Refining a Minibinder for Beta-hydroxyacyl-ACP Dehydratase, Round by Round

The surface that the binder covers on its target is mostly nonpolar, with charged residues around it. Exposed aromatic rings, small helix residues and the edges of strands lie close to arginines and glutamates, so a binder here needs greasy side chains in some places and polar ones in others. The target is beta-hydroxyacyl-ACP dehydratase from a Planctomycetota bacterium, and the binder is a three-helix minibinder. Every structure and every binding outcome described here is computed, not measured in a laboratory.

Target sequence: MASPPLVDLDTIDLSRTLATHADVYASLEQSGRFALLDGVLHRCEEEGVIIGFKEILADDWWAADHVPGRPIFPGALMIEAGAQLCSFDCDRRRDPEAEPVFFGFGGLNATRFRGVVEPGARLLLIAKLLRLRSTLFTYSVQGVVERKLVFETEVIGVAI
Starting binder sequence: GDDDDDDDVEERLERISRRMARLLRRNEPFRKRVWAEYAARHGLSPGGPPTLAALVAMADELPDEFARSLRYQAEEMEELIAEINAVDDDDS

This is the structural model for those sequences.
Amino acid sequence: MASPPLVDLDTIDLSRTLATHADVYASLEQSGRFALLDGVLHRCEEEGVIIGFKEILADDWWAADHVPGRPIFPGALMIEAGAQLCSFDCDRRRDPEAEPVFFGFGGLNATRFRGVVEPGARLLLIAKLLRLRSTLFTYSVQGVVERKLVFETEVIGVAI
Amino acid sequence: GDDDDDDDVEERLERISRRMARLLRRNEPFRKRVWAEYAARHGLSPGGPPTLAALVAMADELPDEFARSLRYQAEEMEELIAEINAVDDDDS
């Protein structure tokens, strides 16, 4: 059974990019093709919510071209993109004058893949902060395409 | 005293997070090797390796010995995640 939506998308303005790809990866260690997010569309620190996105392109590096057919965006990359979104949000919550703290992924809890994601889709990644400590964070994450839940998990990060 | 016998939520979570960080550091060279081999097969420049969870999710595309080691590492992390969940006492 799918979890309830983390946000009501009908109440949120998603028409502008709040942080570009470059803005996101200026503060993260991922680079090149593994810098998965195309940007951030919404962030509300008080509600602990951030929404990022990725355009799913047929000619991207992850798409297999060994067999004729429709490539499917891998669940592993949905996991990774969600984790990158959480890291970006967490970095924005820290005192900017403090020494940077790098987080590694500790793991996932309750991961479910609810649908396939095909080229042409805009994948929204919605993360809601559940717990933030100096050495640990936990977020609930949902992946959504055209208002349908395709992915959900909890992401745990730990300071390294 | 109370602090000595019954860790508060913050101290218990910090202890668990340090154990998770140690496992991540111990296993990082292996994750880097697995990722480098996968990236080479797909003609990619490796960046940093993906998360352990992402590698486990792609295990069917990996050699069996890598997949088995990744699953074992994931099992160790799952035990620590279960400890984190047990500390969450909003309803306990």
């Amino acid at each position: 059974m799918a979890s309830p939506p983390l946000v009501d998308l009908d109440t949120i303005d998603l028409s502008r990019t709040l942080a570009t790809h470059a803005d996101v990866y200026a503060s993260l260690e991922q680079s090149g093709r593994f810098a998965l997010l195309d940007g951030v569309l919404h962030r509300c620190e008080e509600e602990g919510v951030i929404i990022g996105f990725k355009e799913i392109l047929a000619d991207d590096w992850w798409a297999a071209d060994h067999v004729p057919g429709r490539p499917i965006f891998p669940g592993a990359l949905m996991i990774e993109a969600g984790a990158q979104l959480c890291s970006f949000d967490c970095d924005r919550r820290r005192d900017p004058e403090a020494e940077p703290v790098f987080f590694g992924f500790g793991g996932l809890n309750a991961t479910r893949f609810r649908g396939v994601v095909e080229p042409g889709a805009r994948l929204l990644l919605i993360a809601k902060l559940l717990r933030l400590r100096s050495t640990l964070f936990t977020y609930s994450v949902q992946g959504v395409v055209e208002r349908k839940l395709v992915f959900e998990t909890e992401v745990i990060g730990v300071a390294i | 005293g109370d602090d000595d016998d019954d860790d508060d939520v913050e101290e218990r979570l910090e202890r668990i997070s340090r154990r998770m960080a140690r496992l991540l550091r111990r296993n990082e060279p292996f994750r880097k090797r697995v990722w480098a081999e996968y990236a080479a097969r797909h003609g990619l420049s490796p960046g940093g390796p993906p998360t352990l969870a992402a590698l486990v999710a792609m295990a069917d595309e990996l050699p069996d010995e890598f997949a088995r080691s990744l699953r074992y590492q994931a099992e160790e992390m799952e035990e620590l995640i279960a400890e984190i969940n047990a500390v969450d006492d909003d309803d306990s």

In the starting model, the binder's first helix runs along the target's strands. Its Leu13 lies against target Arg131, Arg133 and Leu136, and its Ser17 hydrogen-bonds to target Thr135. Binder Trp35 and Pro50 both rest on target Phe34, while Leu44 covers target Arg33 and Trp61. On the third helix, Ile81 sits against target Gly107, Asn109 and Ile156, and Asp88 forms a salt bridge with target Arg131. Each round changes the working design, and a variant replaces it only when predicted to bind better.

Round 1 combines four substitutions: Met20Gly, Ala21Gly, Met58Phe and Ile81Lys. The predicted interaction made by this variant loses strength against the working design, which stays as it was. Met20 packs on target Gly106 and Val158, and glycine keeps only a faint touch on Val158. Phe58 trades target Ala76 for Phe34 and Trp61, while Lys81 stays near the strands and hydrogen-bonds to the backbone of target Leu108. Lost nonpolar surface at position 20 may contribute, but the four changes cannot be separated.

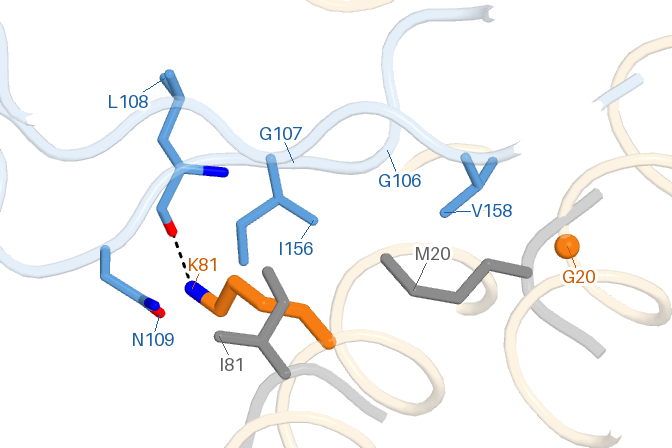
Close-up of Ile81Lys and Met20Gly, with the old side chains gray, the new ones orange and target residues Gly106, Gly107, Leu108, Asn109, Ile156 and Val158 blue. These views use one predicted model apiece and draw its polar contacts as dashes; a bond that most other predictions lack is treated as absent in the text.

Round 2 makes one substitution, Pro49Leu, in the loop before the second helix. With Pro49Leu applied, binding to the target is presumably enhanced, and by a wide margin, so leucine is carried forward. Neither side chain has a steady contact with the target. Elsewhere, binder Tyr38 now packs on target Trp61 and the backbone of Gly43 hydrogen-bonds to target Arg33, while Met58 loses target Ala76. The benefit may be indirect, but the contacts do not show how it arises.

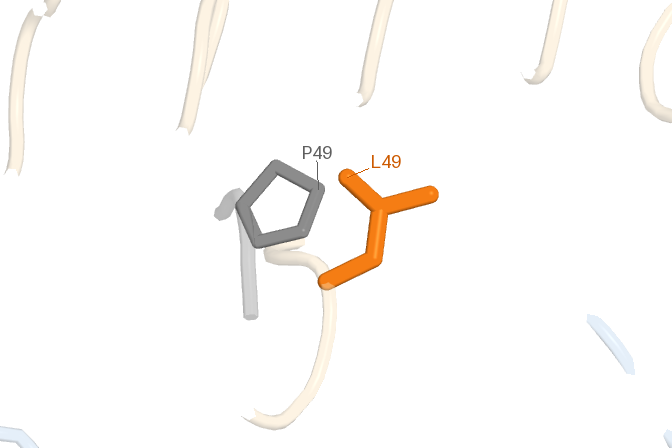
Close-up of Pro49Leu, with no target residue close enough to be drawn.

Round 3 tries Arg25Met on the first helix. By the model's reckoning, the Arg25Met variant is a far weaker binder than the working design, and arginine is retained. Arg25 only grazes target Ile160, and the model cannot place the variant reliably enough to read its new contacts. So slight a touch does not account for so large a predicted drop.

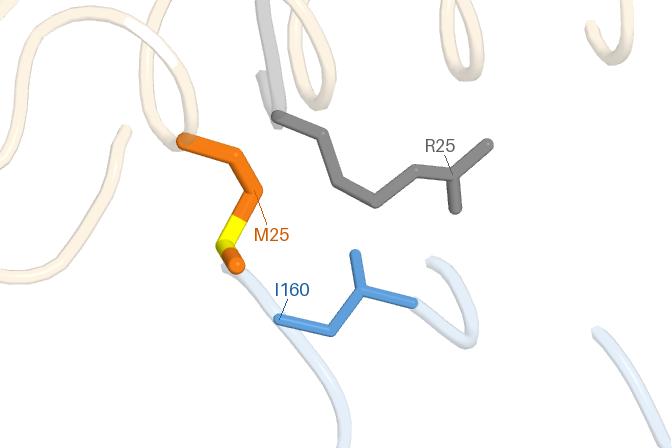
Close-up of Arg25Met, the variant laid onto the earlier design's pose, with target Ile160.

Round 4 turns to the loop with Pro50Arg. Introducing Pro50Arg into the binder is predicted to lower its affinity for the target greatly, so proline remains. Pro50 packs on target Phe34, but the variant has no dependable modelled position. A long, charged side chain is probably a poor substitute for a compact, nonpolar ring beside an aromatic residue.

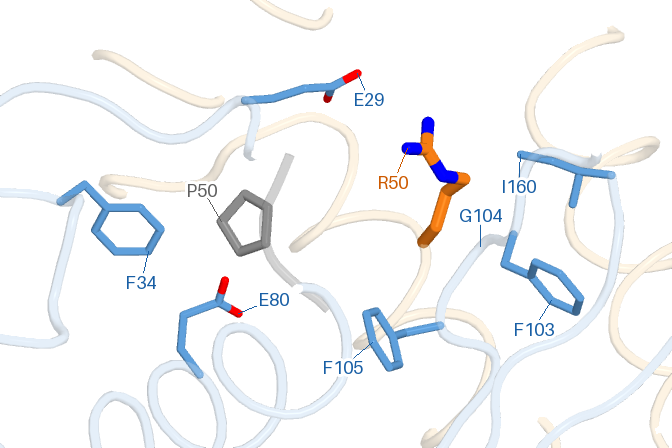
Close-up of Pro50Arg, the variant laid onto the earlier design's pose, with target Glu29, Phe34, Glu80, Phe103, Gly104, Phe105 and Ile160.

Round 5 tests Pro50Val at the same position. The modelled interaction made by the Pro50Val variant loses much of its strength against the working design, which is unchanged. Valine still packs on target Phe34, yet binder Tyr38 and His42 lose target Trp61, and the Gly43 backbone loses its hydrogen bond to Arg33. Because valine is nonpolar too, charge cannot be the whole story; proline's rigid ring may help to hold the loop.

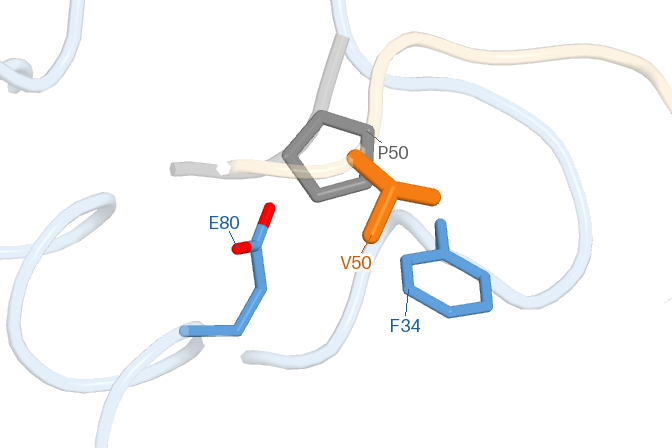
Close-up of Pro50Val, with target Phe34 and Glu80.

Round 6 makes Met20Leu on the first helix. With Met20Leu applied, binding to the target is presumably maintained at about the same level, and the working design keeps methionine. The contact with target Val158 persists, while Phe105 takes the place of Gly106. Both side chains are sizeable and nonpolar, which probably explains the tolerance.

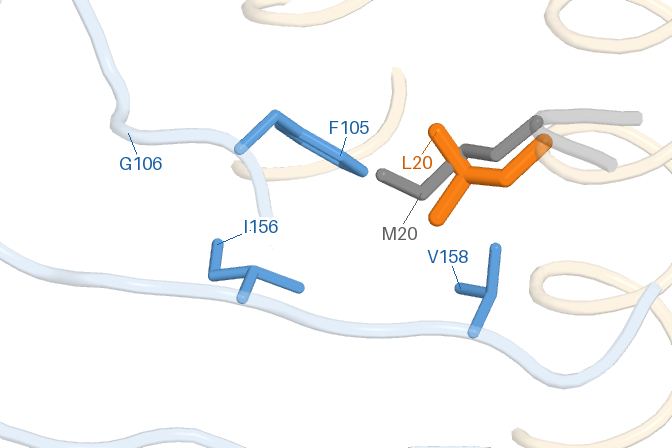
Close-up of Met20Leu, with target Phe105, Gly106, Ile156 and Val158.

Round 7 places Ala57Leu on the second helix. By the model's reckoning, the Ala57Leu variant is a stronger binder than the working design, and it becomes the new one. Ala57 packs on target Ala76; Leu57 keeps that contact and adds target Phe113, while neighboring Met58 regains Ala76. The larger nonpolar side chain probably covers more of this greasy patch.

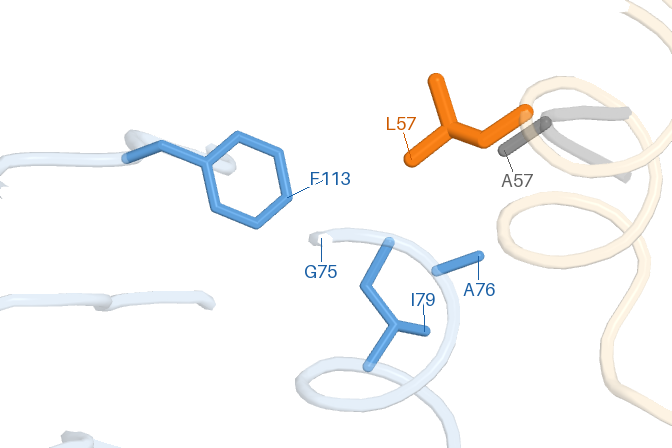
Close-up of Ala57Leu, with target Gly75, Ala76, Ile79 and Phe113.

Round 8 repeats Pro50Val, now alongside Leu57. Introducing Pro50Val into this binder is again predicted to lower its affinity for the target sharply, so proline stays. Here Pro50 packs on target Phe34 and Glu80, and the valine variant cannot be placed with confidence. The new background does not rescue the change, which fits the idea that proline's ring matters for more than its greasiness.

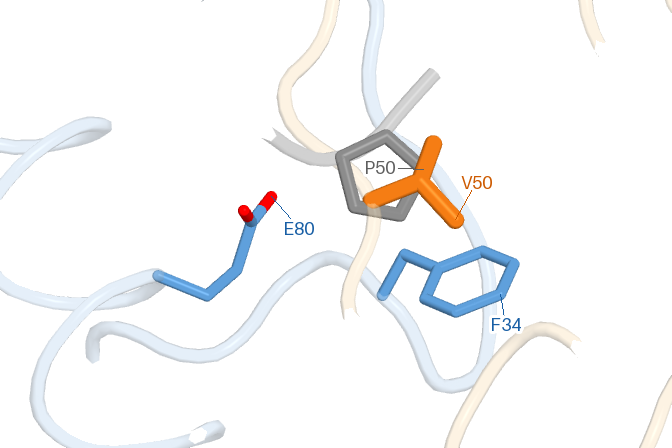
Close-up of Pro50Val in the later background, with target Phe34 and Glu80.

Round 9 introduces Ile84Arg on the third helix. The predicted interaction made by the Ile84Arg variant is far weaker than that of the working design, which is kept. Ile84 packs on target Leu136, whereas Arg84 finds no steady partner. Binder Glu10 gains a salt bridge with target Arg131, but Leu13 loses Arg133 and Tyr38 loses Trp61. A positive charge probably suits this spot badly, replacing a nonpolar contact in a region that already holds target arginines.

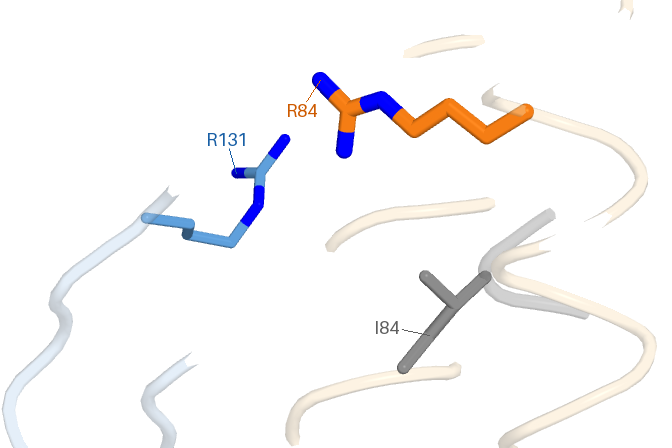
Close-up of Ile84Arg, the old binder laid onto the new pose, with target Arg131.

Round 10 shortens a second-helix side chain with Met58Val. With Met58Val applied, binding to the target is presumably reduced, and methionine stays. Met58 packs on target Phe34 and Ala76; Val58 keeps only Phe34. Tyr38 shifts from target Trp61 to Arg33, and His42 also loses Trp61. Valine is probably too small to cover both of methionine's neighbors.

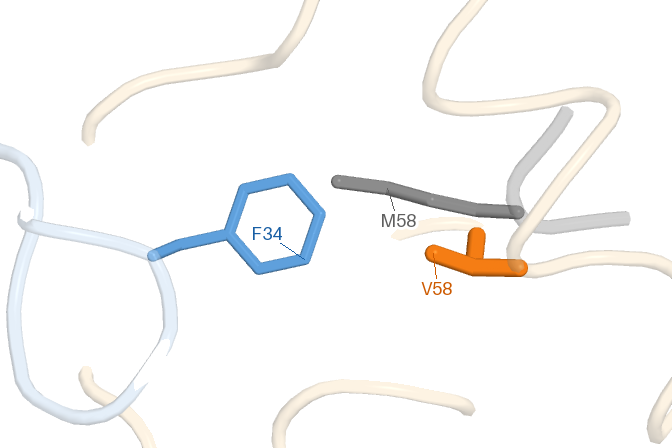
Close-up of Met58Val, the old binder laid onto the new pose, with target Phe34.

Round 11 joins His42Asn, Leu57Ala, Gln73Leu and Ile81Phe. By the model's reckoning, this variant is a far weaker binder than the working design, which remains in place. In that design His42 packs on target Trp61, Leu57 on Ala76 and Phe113, and Ile81 on Gly107, Asn109 and Ile156, while Gln73 has no steady contact. The variant's own contacts cannot be read reliably. Removing leucine's bulk at position 57 may hurt, but its share is unknown.

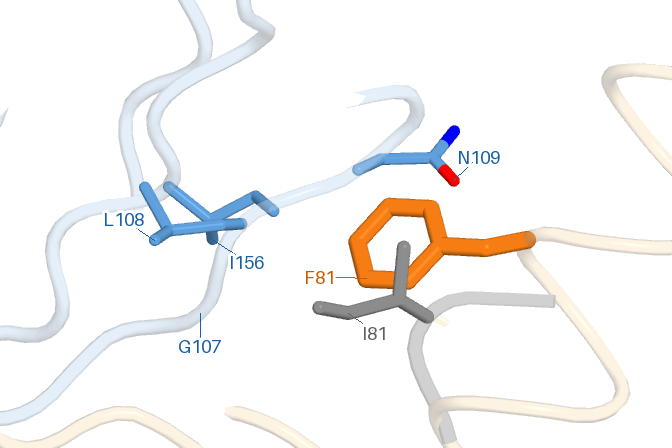
Close-up of Ile81Phe, with target Gly107, Leu108, Asn109 and Ile156.

Round 12 returns to the loop with Pro50Lys. Introducing Pro50Lys into the binder is expected to lower its affinity for the target by a large amount, so the working design keeps proline. Its contacts with target Phe34 and Glu80 have no trustworthy counterpart in the variant. Lysine could in principle attract a glutamate, but that possible gain evidently does not make up for losing proline in the model.

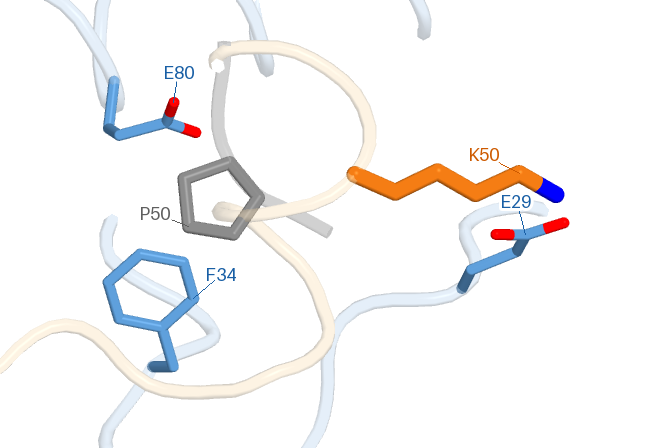
Close-up of Pro50Lys, the variant laid onto the earlier design's pose, with target Glu29, Phe34 and Glu80.

Round 13 tries Leu44Tyr, also in the loop. The modelled interaction made by the Leu44Tyr variant is much weaker than that of the working design, and leucine is retained. Leu44 packs on target Arg33 and Trp61, but the tyrosine variant has no reliable placement. The bulkier, more polar side chain may simply not fit there.

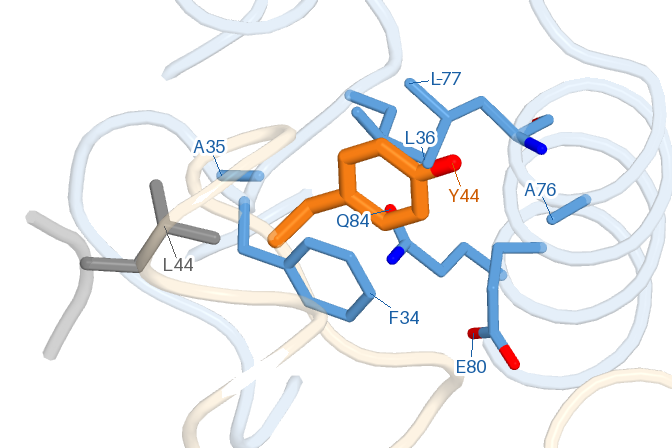
Close-up of Leu44Tyr, the variant laid onto the earlier design's pose, with target Phe34, Ala35, Leu36, Ala76, Leu77, Glu80 and Gln84.

Round 14 combines Trp35Phe, Leu44Ile, Ala53Gly and Asp88Leu. With these four applied, binding to the target is presumably maintained at about the same level, and none is carried forward. Phe35 still packs on target Phe34, and Ile44 still covers Arg33 and Trp61. Gly53 only brushes target Leu108, while Leu88 swaps a salt bridge with Arg131 for packing. Similar nonpolar character at positions 35 and 44 may help to preserve binding.

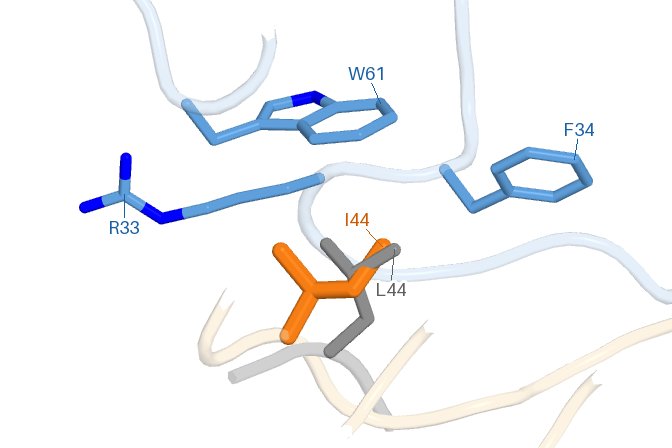
Close-up of Leu44Ile, with target Arg33, Phe34 and Trp61.

Round 15 makes Ser17Thr on the first helix. By the model's reckoning, the Ser17Thr variant is about as good a binder as the working design, which keeps serine. Both residues hydrogen-bond to target Thr135 and pack on Val158; threonine also reaches Leu136. The shared hydroxyl group probably explains the close match.

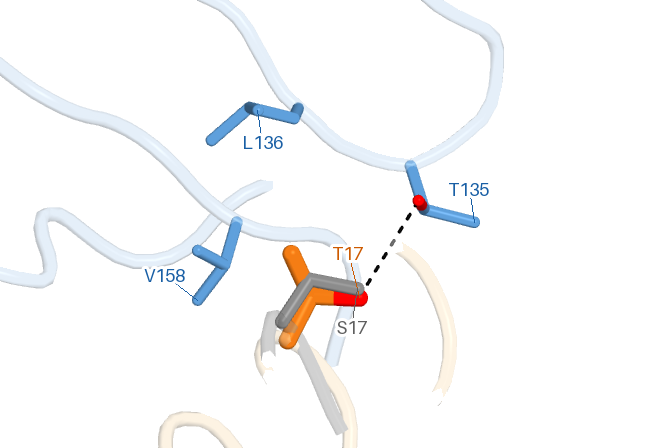
Close-up of Ser17Thr, with target Thr135, Leu136 and Val158.

Round 16 brings together Trp35Phe, Thr51Ala, Ala53Gly and Asp90Glu. Introducing this set into the binder is predicted to raise its affinity for the target, and all four are carried forward. Phe35 keeps target Phe34. Ala51 loses a side-chain hydrogen bond to target Glu80 and packing on Phe105, but its backbone still hydrogen-bonds to Glu80. Gly53 makes only light contacts, and position 90 has no steady contact before or after. The contacts do not explain the gain, and no single substitution can claim it.

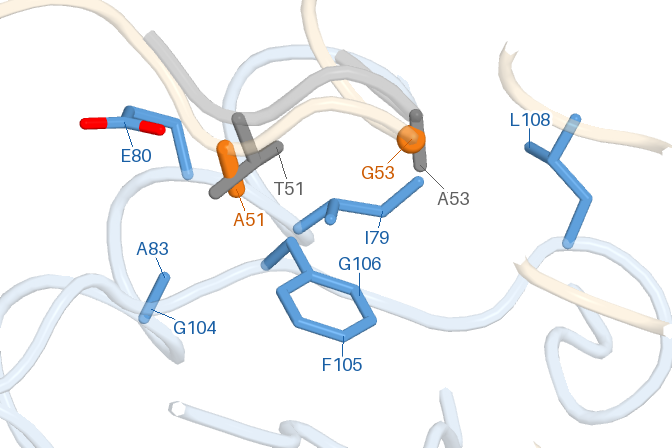
Close-up of Thr51Ala and Ala53Gly, with target Ile79, Glu80, Ala83, Gly104, Phe105, Gly106 and Leu108.

Round 17 tests Glu10Gln near the start of the first helix. The predicted interaction made by the Glu10Gln variant roughly keeps the strength of the working design, which retains glutamate. Glu10 forms a salt bridge with target Arg133 and hydrogen-bonds to Ser134; uncharged Gln10 only grazes Ser134. Leu52 and Met77 gain packing on target Leu108, which may offset the lost charge pairing.

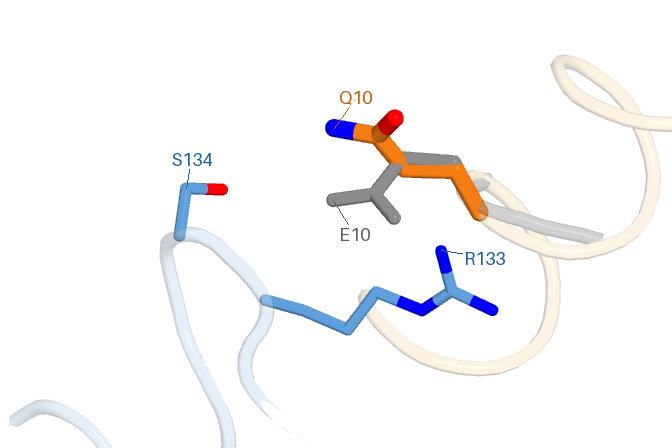
Close-up of Glu10Gln, with target Arg133 and Ser134.

Round 18 combines Ser17Leu, His42Met, Gly53Asn and Met58Thr. With these applied, binding to the target is presumably reduced, and severely, so the working design stands. Ser17 hydrogen-bonds to target Thr135, His42 packs on Trp61, and Met58 covers Phe34 and Ala76; the variant offers no reliable replacements. Leucine cannot make serine's side-chain hydrogen bond, which may contribute, though the blame cannot be divided.

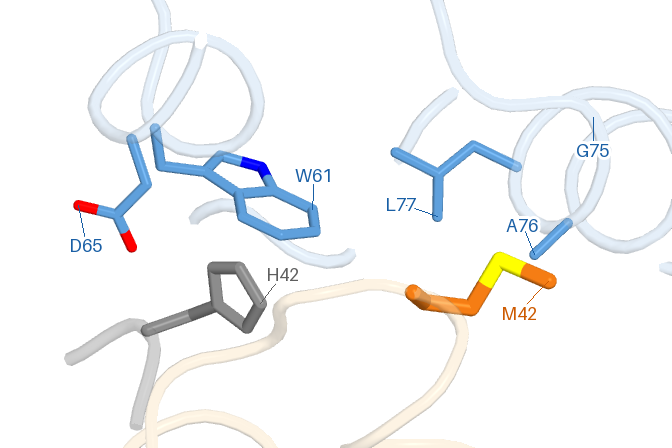
Close-up of His42Met, the variant laid onto the earlier design's pose, with target Trp61, Asp65, Gly75, Ala76 and Leu77.

The best design overall is therefore the one from round 16, carrying Trp35Phe, Pro49Leu, Thr51Ala, Ala53Gly, Ala57Leu and Asp90Glu. It is predicted to bind far better than the starting binder.

Final binder sequence: GDDDDDDDVEERLERISRRMARLLRRNEPFRKRVFAEYAARHGLSPGGLPALGALVLMADELPDEFARSLRYQAEEMEELIAEINAVDDEDS

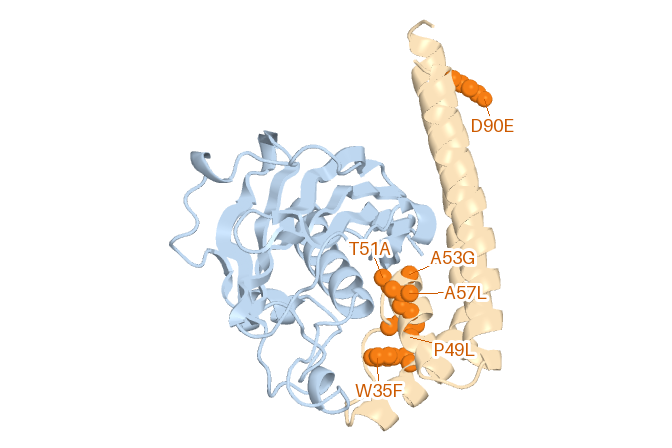
The whole final complex, with the target pale blue, the binder pale orange and the side chains that differ from the start shown as orange spheres.

What this target wants, as far as the predictions go, is a well-fitted nonpolar core with polar contacts around it. Around target Phe34, they favor proline at binder position 50, where arginine, lysine and valine all fall far behind, and methionine rather than valine at 58. Phenylalanine can stand in for tryptophan at 35, at least within the combinations tried. Near target Trp61, they favor leucine at 44: isoleucine is tolerated in a combination, but tyrosine is strongly disfavored. His42 also packs there, though its changes were tried only in losing groups.

Leucine at 57 is favored for covering target Ala76 and Phe113, and isoleucine at 84 for meeting Leu136, where arginine is a poor choice. Position 20 accepts methionine or leucine. Position 17 accepts serine or threonine, both able to hydrogen-bond to target Thr135. Acidic residues at 10 and 88 pair with target arginines, yet neither charge looks essential: glutamine at 10 holds level, as does leucine at 88 within a group.

Contacts do not tell everything. Leucine at 49 is strongly favored without touching the target steadily, and Arg25 is worth keeping although its contact is slight. The predictions therefore favor filling the greasy patches with side chains of the right size, keeping charge out of them, and leaving the loop's Pro50 alone.